# Fitting a nanobody to a DUF3572 protein

The starting design was a nanobody of 118 residues, set against a mostly helical site on a DUF3572 domain-containing protein from Devosia.

Target sequence: MTFTSRFPEDEKKQKSTSHKQFAEAALGYLAAAPDELARFMAAAGYDPDQLRSAIDSNELDLALMDYFATNEPALLAMCSNMKLDVESFMAAWRRLNGAL

Starting nanobody: EVQLQESGGGLVQAGGSLRLSCAASGSTISDYIMGWYRQAPGKQREVVAVILPSGFTYYVDSVKGRFTISRDNAKNTVYLQMNSLKPEDTAVYYCNVLGLLSDSPDEWGKGTLVTVSS

Here is the predicted structure of the unmutated complex.
């Protein structure tokens, strides 16, 4: 499976494209996992309308990645289901937090 | 406040195709996360496919390569194209705006029955 981002560039330059792919996959997973979605929304403070309005925002992307990066069982389940590499996810998350 | 109506189910031979439709009213669905779900007798409802406003799609492994979720914003409608149907695809199919993203299932419609005979 090949993920081609719109910006396949250097990982050291604000890797918003890389993390956006992970955040998008995370959101797709949550849409298919209602119990986990409810936990995410409670933890991040979203109601359904706020979440819909925030789709594609950097704020939501960060919240999605923070949620999974700090909930290892959920991260492992999501990565297994979405066929994502856990270490790549964590590297992208660390870069976001370093740029904060 | 969004109202959803599923249609397109029926009886089909294994290997056949069906296209399910989910017509929405009361709200435009272009910004919603939409999904198709199914429930076989005695089983829990499970996700089949999801489509995000961005066009990102997710499929459960058992339907990958056979089913395609799509959206027609001009018709305010989501579709599920089901090809190469198998008897294990037999279920009542539901669409939902899981973009409400709570566990409030009062938004579930009546569904549309798909029966796949061998």
């Amino acid at each position: 499976m090949t993920f081609t981002s719109r910006f396949p560039e250097d990982e050291k330059k604000q890797k918003s494209t890389s993390h956006k792919q992970f955040a998008e996959a995370a959101l797709g997973y949550l849409a298919a996992a209602p119990d986990e979605l409810a936990r995410f929304m409670a933890a991040a403070g979203y109601d359904p309308d706020q979440l819909r309005s925030a789709i594609d925002s950097n704020e939501l992307d960060l919240a999605l990645m923070d949620y999974f990066a700090t909930n290892e069982p959920a991260l492992l389940a999501m990565c297994s289901n979405m066929k994502l590499d856990v270490e790549s996810f964590m590297a992208a998350w660390r870069r976001l937090n370093g740029a904060l | 406040e969004v109202q959803l109506q599923e249609s397109g189910g029926g009886l089909v031979q294994a290997g056949g195709s069906l296209r399910l439709s989910c017509a929405a009213s009361g709200s435009t669905i272009s910004d919603y996360i939409m999904g198709w779900y199914r429930q076989a007798p005695g089983k829990q409802r499970e996700v089949v496919a999801v489509i995000l406003p961005s066009g990102f799609t997710y499929y459960v492994d058992s339907v990958k390569g056979r089913f395609t979720i799509s959206r027609d914003n001009a018709k305010n409608t989501v579709y599920l194209q089901m090809n190469s149907l198998k008897p294990e695809d037999t279920a009542v199919y539901y669409c939902n705006v899981l973009g409400l993203l709570s566990d409030s299932p009062d938004e579930w419609g009546k569904g549309t029955l798909v029966t796949v005979s061998s």

Every structure and effect on binding came from a prediction model's judgment of the interface, and none was measured. Numbering runs sequentially along each chain, without an antibody scheme.

In the binder's CDR1, Asp31 and Tyr32 lay against target Arg52, and Ile33 against Leu27 and Ile55. CDR2 covered the target's helical stretch from Glu24 to Ala32 and reached Ile55, Asn81 and Met82. CDR3 contributed Leu98, resting on target Ala31. From the framework, Val47 met target Ala32 and Asp61 paired with Lys83.

Each trial was compared with the template, the best design up to that point. Changes always name binder residues.

## Trial 1: I33T

Ile33 sat against target Leu27 and Ile55. With threonine there, predicted affinity fell sharply, and no reliable pose emerged. A shorter, more polar side chain probably covered this hydrophobic pair poorly.

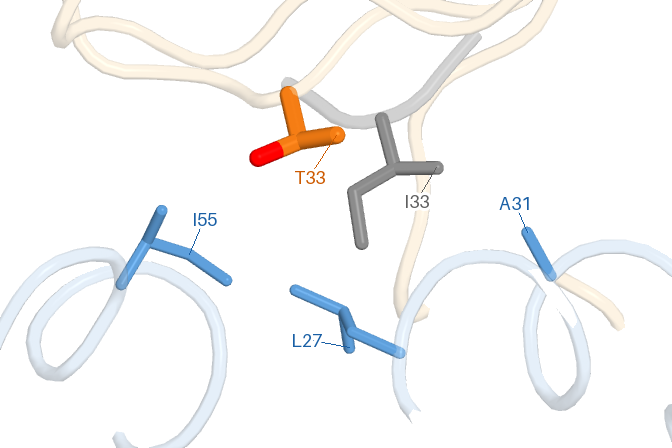
I33T near target Leu27, Ala31 and Ile55, with the old side chain gray, the new one orange and target residues blue. The close-ups each come from a single predicted structure, whose polar contacts are dashed; the text counts only contacts that most of the models share.

## Trial 2: F56E/Y58I/L100R

Phe56 rested on target Glu24, Ala25 and Met82. Tyr58 touched Ala32, Asn81 and Met82, hydrogen-bonding to Asn81, while Leu100 grazed Pro48. The calculation strongly disfavored the set and could not place the binder with confidence. Glutamate beside target Glu24 may have been repelled, though any of the changes could have been responsible.

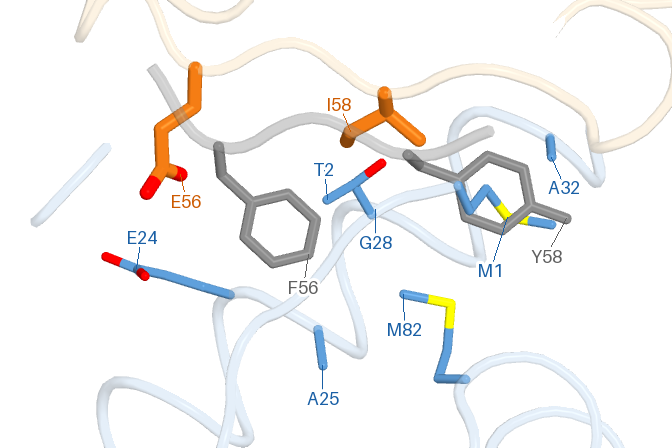
F56E and Y58I near target Glu24, Ala25, Ala32 and Met82.

## Trial 3: D31N/L52F/L101D

Asp31 touched target Arg52, Leu52 touched Leu27, and Leu101 had no regular partner. Predicted affinity dropped steeply, leaving the pose uncertain. Altered charges and a bulkier residue 52 arrived together, so this trial could not separate them.

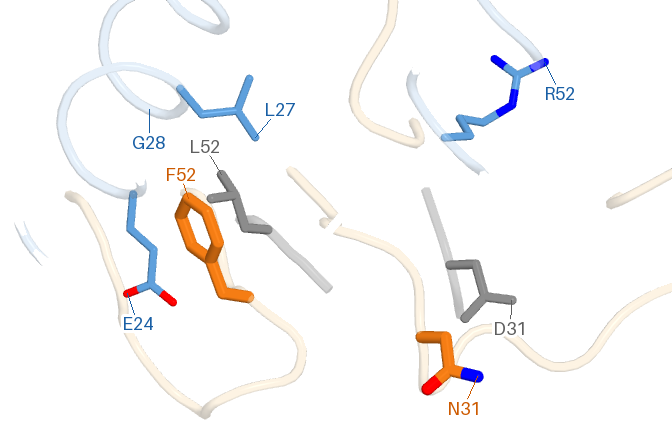
D31N and L52F near target Glu24, Leu27, Gly28 and Arg52.

## Trial 4: L101Y

Leu101 made no consistent target contact. With tyrosine, predicted affinity stayed about level, and the template was retained. The pose shifted, and Tyr101 lay against target Pro34 and hydrogen-bonded to the backbone of Ala31. New contacts did not guarantee a gain.

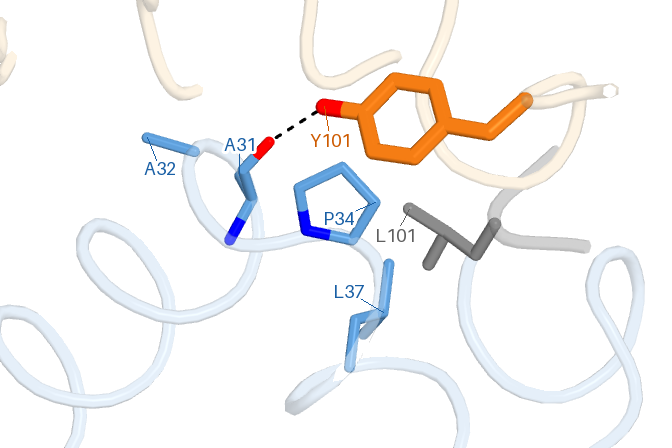
L101Y near target Ala31, Ala32, Pro34 and Leu37.

## Trial 5: L52F

Leu52, which leaned on target Leu27, now changed alone. Phenylalanine was heavily disfavored by the calculation, with no dependable pose. Both side chains are hydrophobic, so size or shape was the likelier problem. This change could by itself have accounted for trial 3.

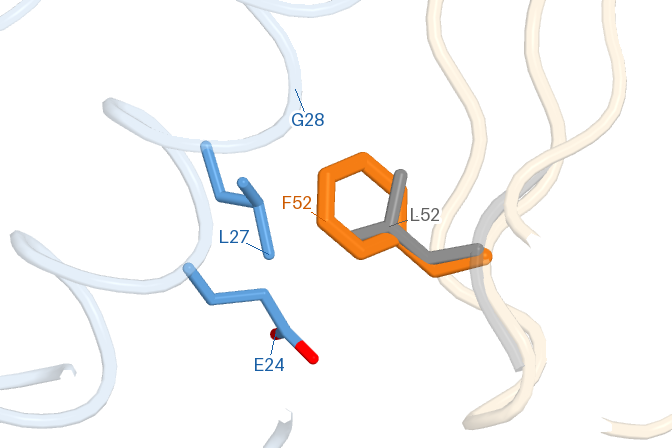
L52F beside target Glu24, Leu27 and Gly28.

## Trial 6: L52I/F56W/L101Y

Leu52 met target Leu27, Phe56 covered Glu24, Ala25 and Met82, and Leu101 lacked a steady partner. Predicted affinity fell a long way, and the placement became unreliable. Since L101Y alone had been neutral, suspicion fell on isoleucine's different branching, tryptophan's larger ring, or both.

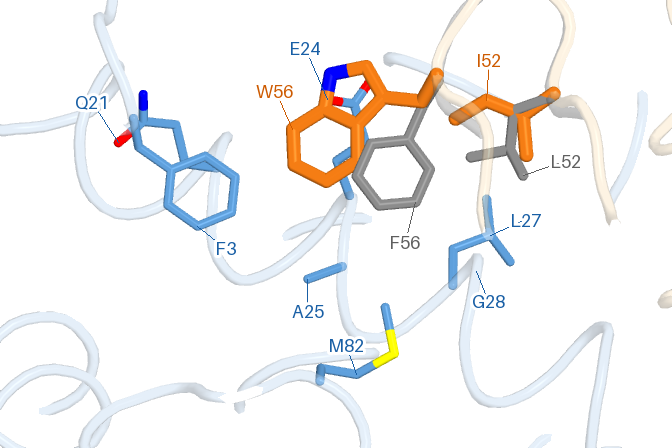
L52I and F56W near target Glu24, Ala25, Leu27 and Met82.

## Trial 7: D31W/I33Q/V50F

The original residues touched target Arg52, the Leu27 and Ile55 pair, and Ala31, respectively. The calculation strongly disfavored this variant, whose pose remained unresolved. Glutamine may have repeated the polarity problem of trial 1, and either new ring may have crowded the interface.

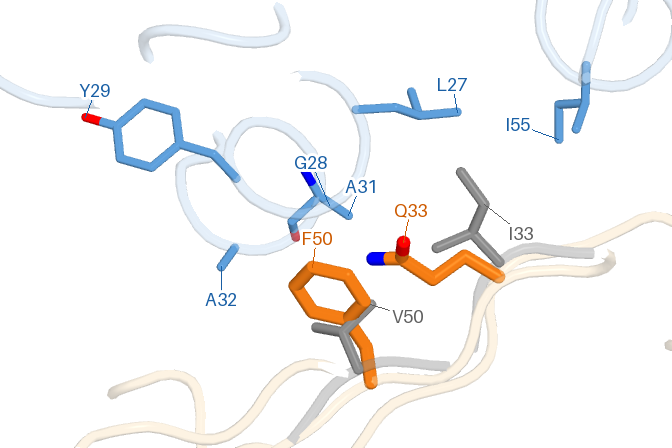
I33Q and V50F near target Leu27, Ala31 and Ile55.

## Trial 8: V50Y/G99V/L101Y

Val50 sat on target Ala31, Gly99 brushed Pro48, and Leu101 had no lasting contact. A large fall in predicted affinity followed, without a trustworthy pose. Tyrosine may have been too big at position 50, or valine may have restricted a loop that needed glycine's flexibility.

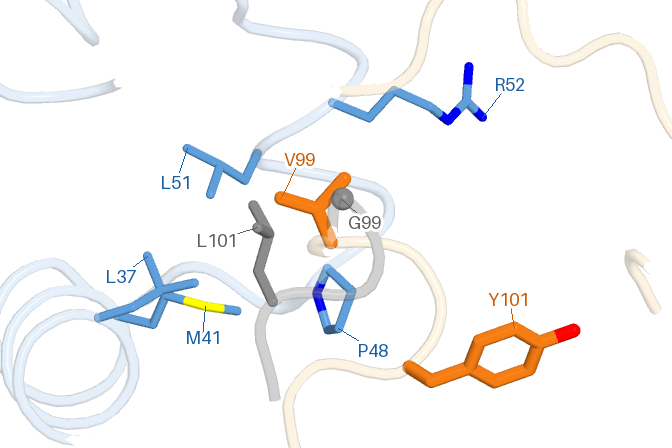
G99V and L101Y near target Leu37, Pro48 and Arg52.

## Trial 9: Y32W/P53W/L101N

Tyr32 lay against target Arg52 and Pro53 against Ile55, while Leu101 held nothing consistently. The combination was strongly disfavored, and the model found no convincing arrangement. Two tryptophans added considerable bulk, and losing proline may have reshaped CDR2, but neither effect was isolated.

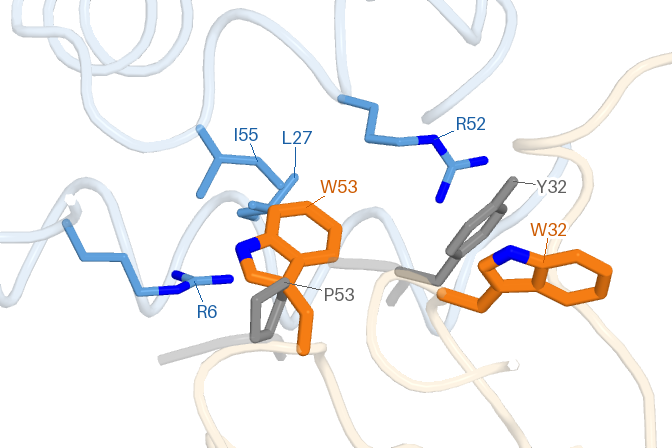
Y32W and P53W near target Leu27, Arg52 and Ile55.

## Trial 10: D31S/Y58N/S104D

Asp31 touched target Arg52, and Ser104 had no regular contact. Tyr58 lay across Ala32, Asn81 and Met82, with its hydrogen bond to Asn81. Predicted affinity rose greatly, and all three changes entered the template.

Asn58 gave up Asn81 but hydrogen-bonded to the backbone of target Gly28, while touching Gly28, Ala32 and Met82. Binder Leu52 and Phe56 also reached Gly28. Ser31 only skimmed target Ile55, and Asp104 found no steady partner. Glycine leaves a helix backbone accessible, so the shorter residue 58 may have let CDR2 settle closer. That was an inference, since none of the three was tested alone.

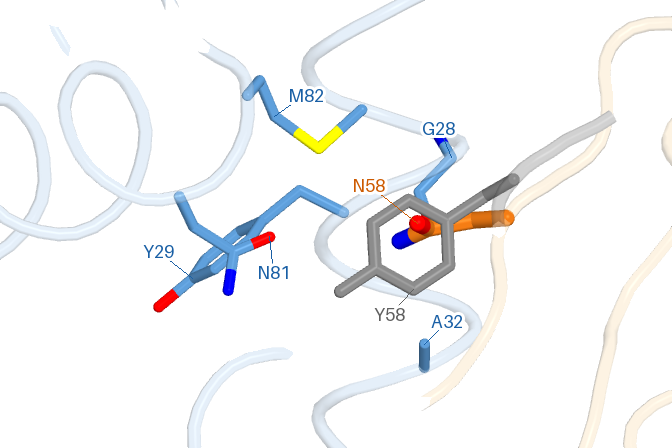
Y58N near target Gly28, Ala32, Asn81 and Met82.

## Trial 11: L52Y

Leu52 now touched both Leu27 and Gly28 on the target. Tyrosine sent predicted affinity far below the template's, and no firm pose was found. As with phenylalanine, a ring apparently fitted badly so close to the helix.

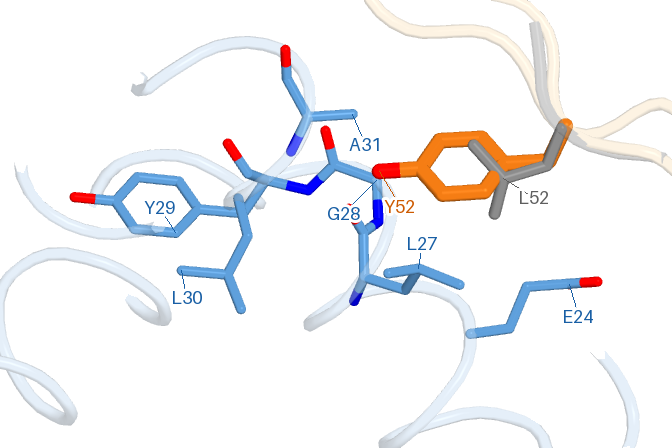
L52Y near target Glu24, Leu27, Gly28 and Ala31.

## Trial 12: Y32V

Tyr32 rested against target Arg52. The calculation was essentially indifferent to valine, so the template stood. Val32 made no steady contact, while binder Leu101 picked up target Pro48. The tyrosine's packing probably contributed little, unless that new contact offset its loss.

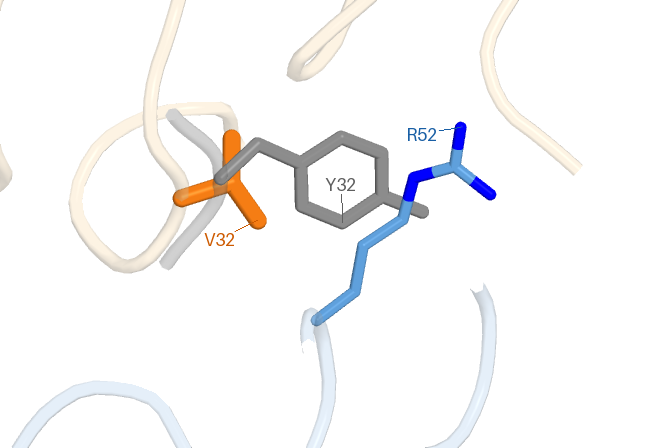
Y32V beside target Arg52.

## Trial 13: I33F/V97L/L100E

Ile33 covered target Leu27 and Ile55, Val97 lightly touched Arg52, and Leu100 now lay on Ala31. Predicted affinity declined steeply, and the binder could not be placed reliably. Crowding at 33 or 97 was plausible, as was the cost of a charge against alanine.

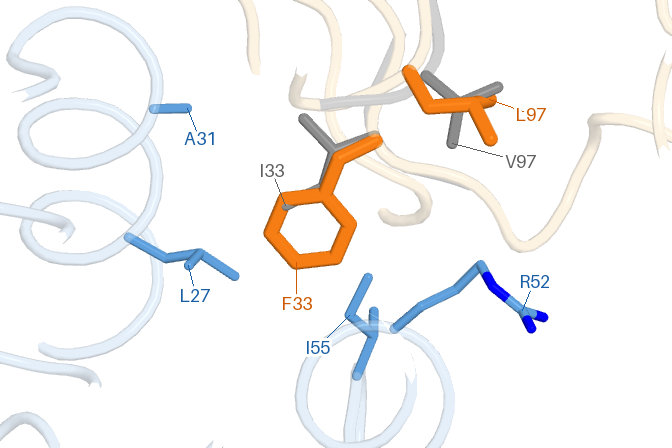
I33F and V97L near target Leu27, Ala31, Arg52 and Ile55.

## Trial 14: L52H

Here Leu52, against target Leu27 and Gly28, became histidine. The calculation strongly disfavored it and gave no credible pose. Even this smaller, more polar ring seemed a poor substitute for leucine's branched hydrocarbon.

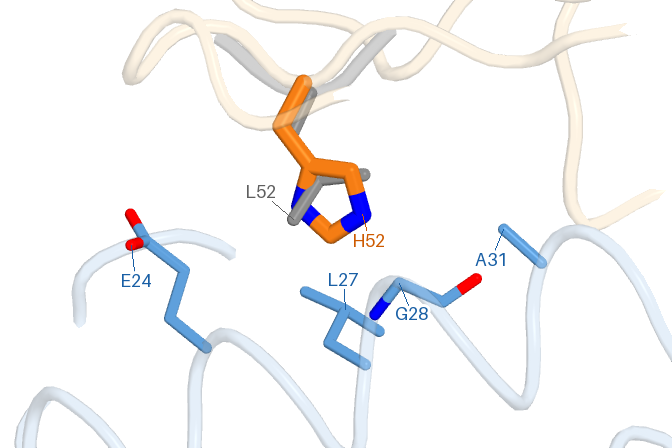
L52H near target Glu24, Leu27, Gly28 and Ala31.

## Trial 15: Y32D/L52S/P53N

Tyr32 touched target Arg52, Leu52 touched Leu27 and Gly28, and Pro53 touched Ile55. Predicted affinity fell markedly.

Asp32 had no steady partner, Ser52 only grazed target Glu24, and Asn53 brushed Glu24 and Asp56. Binder Phe56 lost Gly28, and Asn58 traded its backbone hydrogen bond for one to Asn81. New contacts from binder Val50 to Ala32 and Leu101 to Pro48 did not compensate. Removing two nonpolar anchors probably loosened CDR2 from the helix.

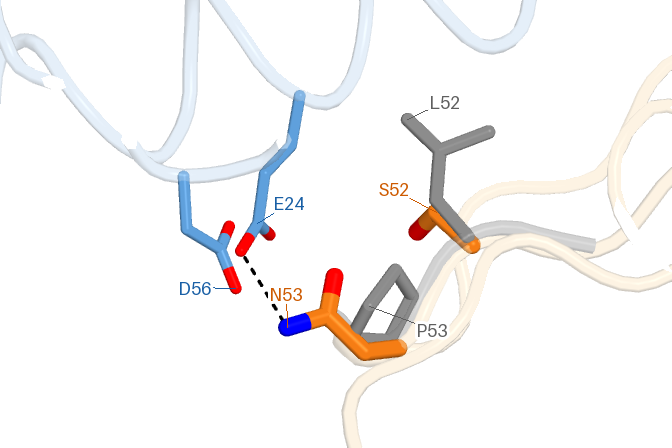
L52S and P53N near target Glu24 and Asp56.

## Trial 16: Y32D

Tyr32, against target Arg52, changed to aspartate with CDR2 left intact. The calculation strongly favored this variant, and it became the template.

Asp32 formed a salt bridge with Arg52, and binder Val97 settled against the same arginine. As valine at 32 had been neutral, the gain likely came from the charge rather than from removing the ring. The same change had made no bridge in trial 15, suggesting that it depended on CDR2 holding the binder in position.

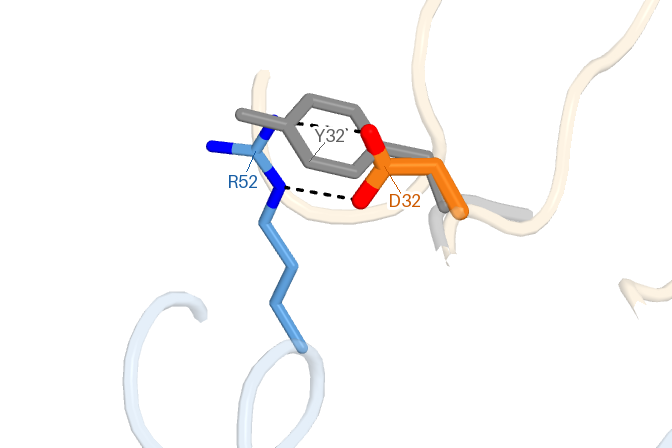
Y32D beside target Arg52.

## What this target wants

The best design carried D31S/Y32D/Y58N/S104D. Its predicted affinity was far above that of the start, and its modelled interface was confident.

Final nanobody: EVQLQESGGGLVQAGGSLRLSCAASGSTISSDIMGWYRQAPGKQREVVAVILPSGFTNYVDSVKGRFTISRDNAKNTVYLQMNSLKPEDTAVYYCNVLGLLSDDPDEWGKGTLVTVSS

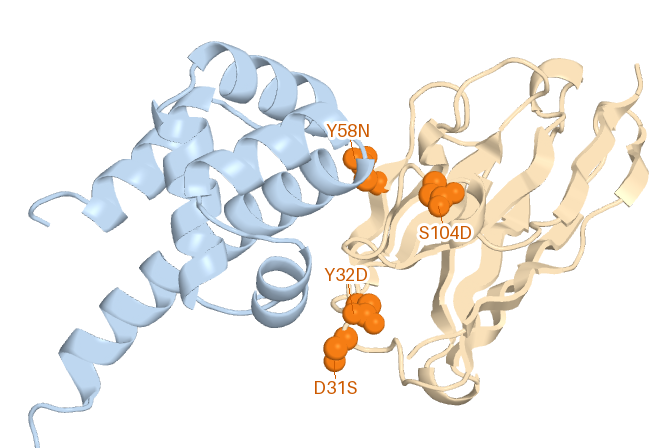
The final complex, with the target pale blue, the binder pale orange and side chains that differ from the start as orange spheres.

The predictions favored a close, nonpolar fit over target Leu27, Gly28, Ala31 and Ile55. Binder Ile33 and Leu52 had the clearest support from single changes. Val50, Pro53, Phe56 and Leu98 completed that surface, although none was varied alone.

Around it, the favored design placed polar groups against specific partners: Asp32 with target Arg52, which binder Val97 and Leu100 also flanked, and Ser54 with Glu24. A short amide at 58 reached the Gly28 backbone, though its benefit was seen only alongside D31S/S104D.

The predictions argued against rings at binder position 52 and threonine at 33. Less certainly, they discouraged added bulk at 33, 50 and 53, and trading the nonpolar residues at 52, 53 and 56 for polar ones.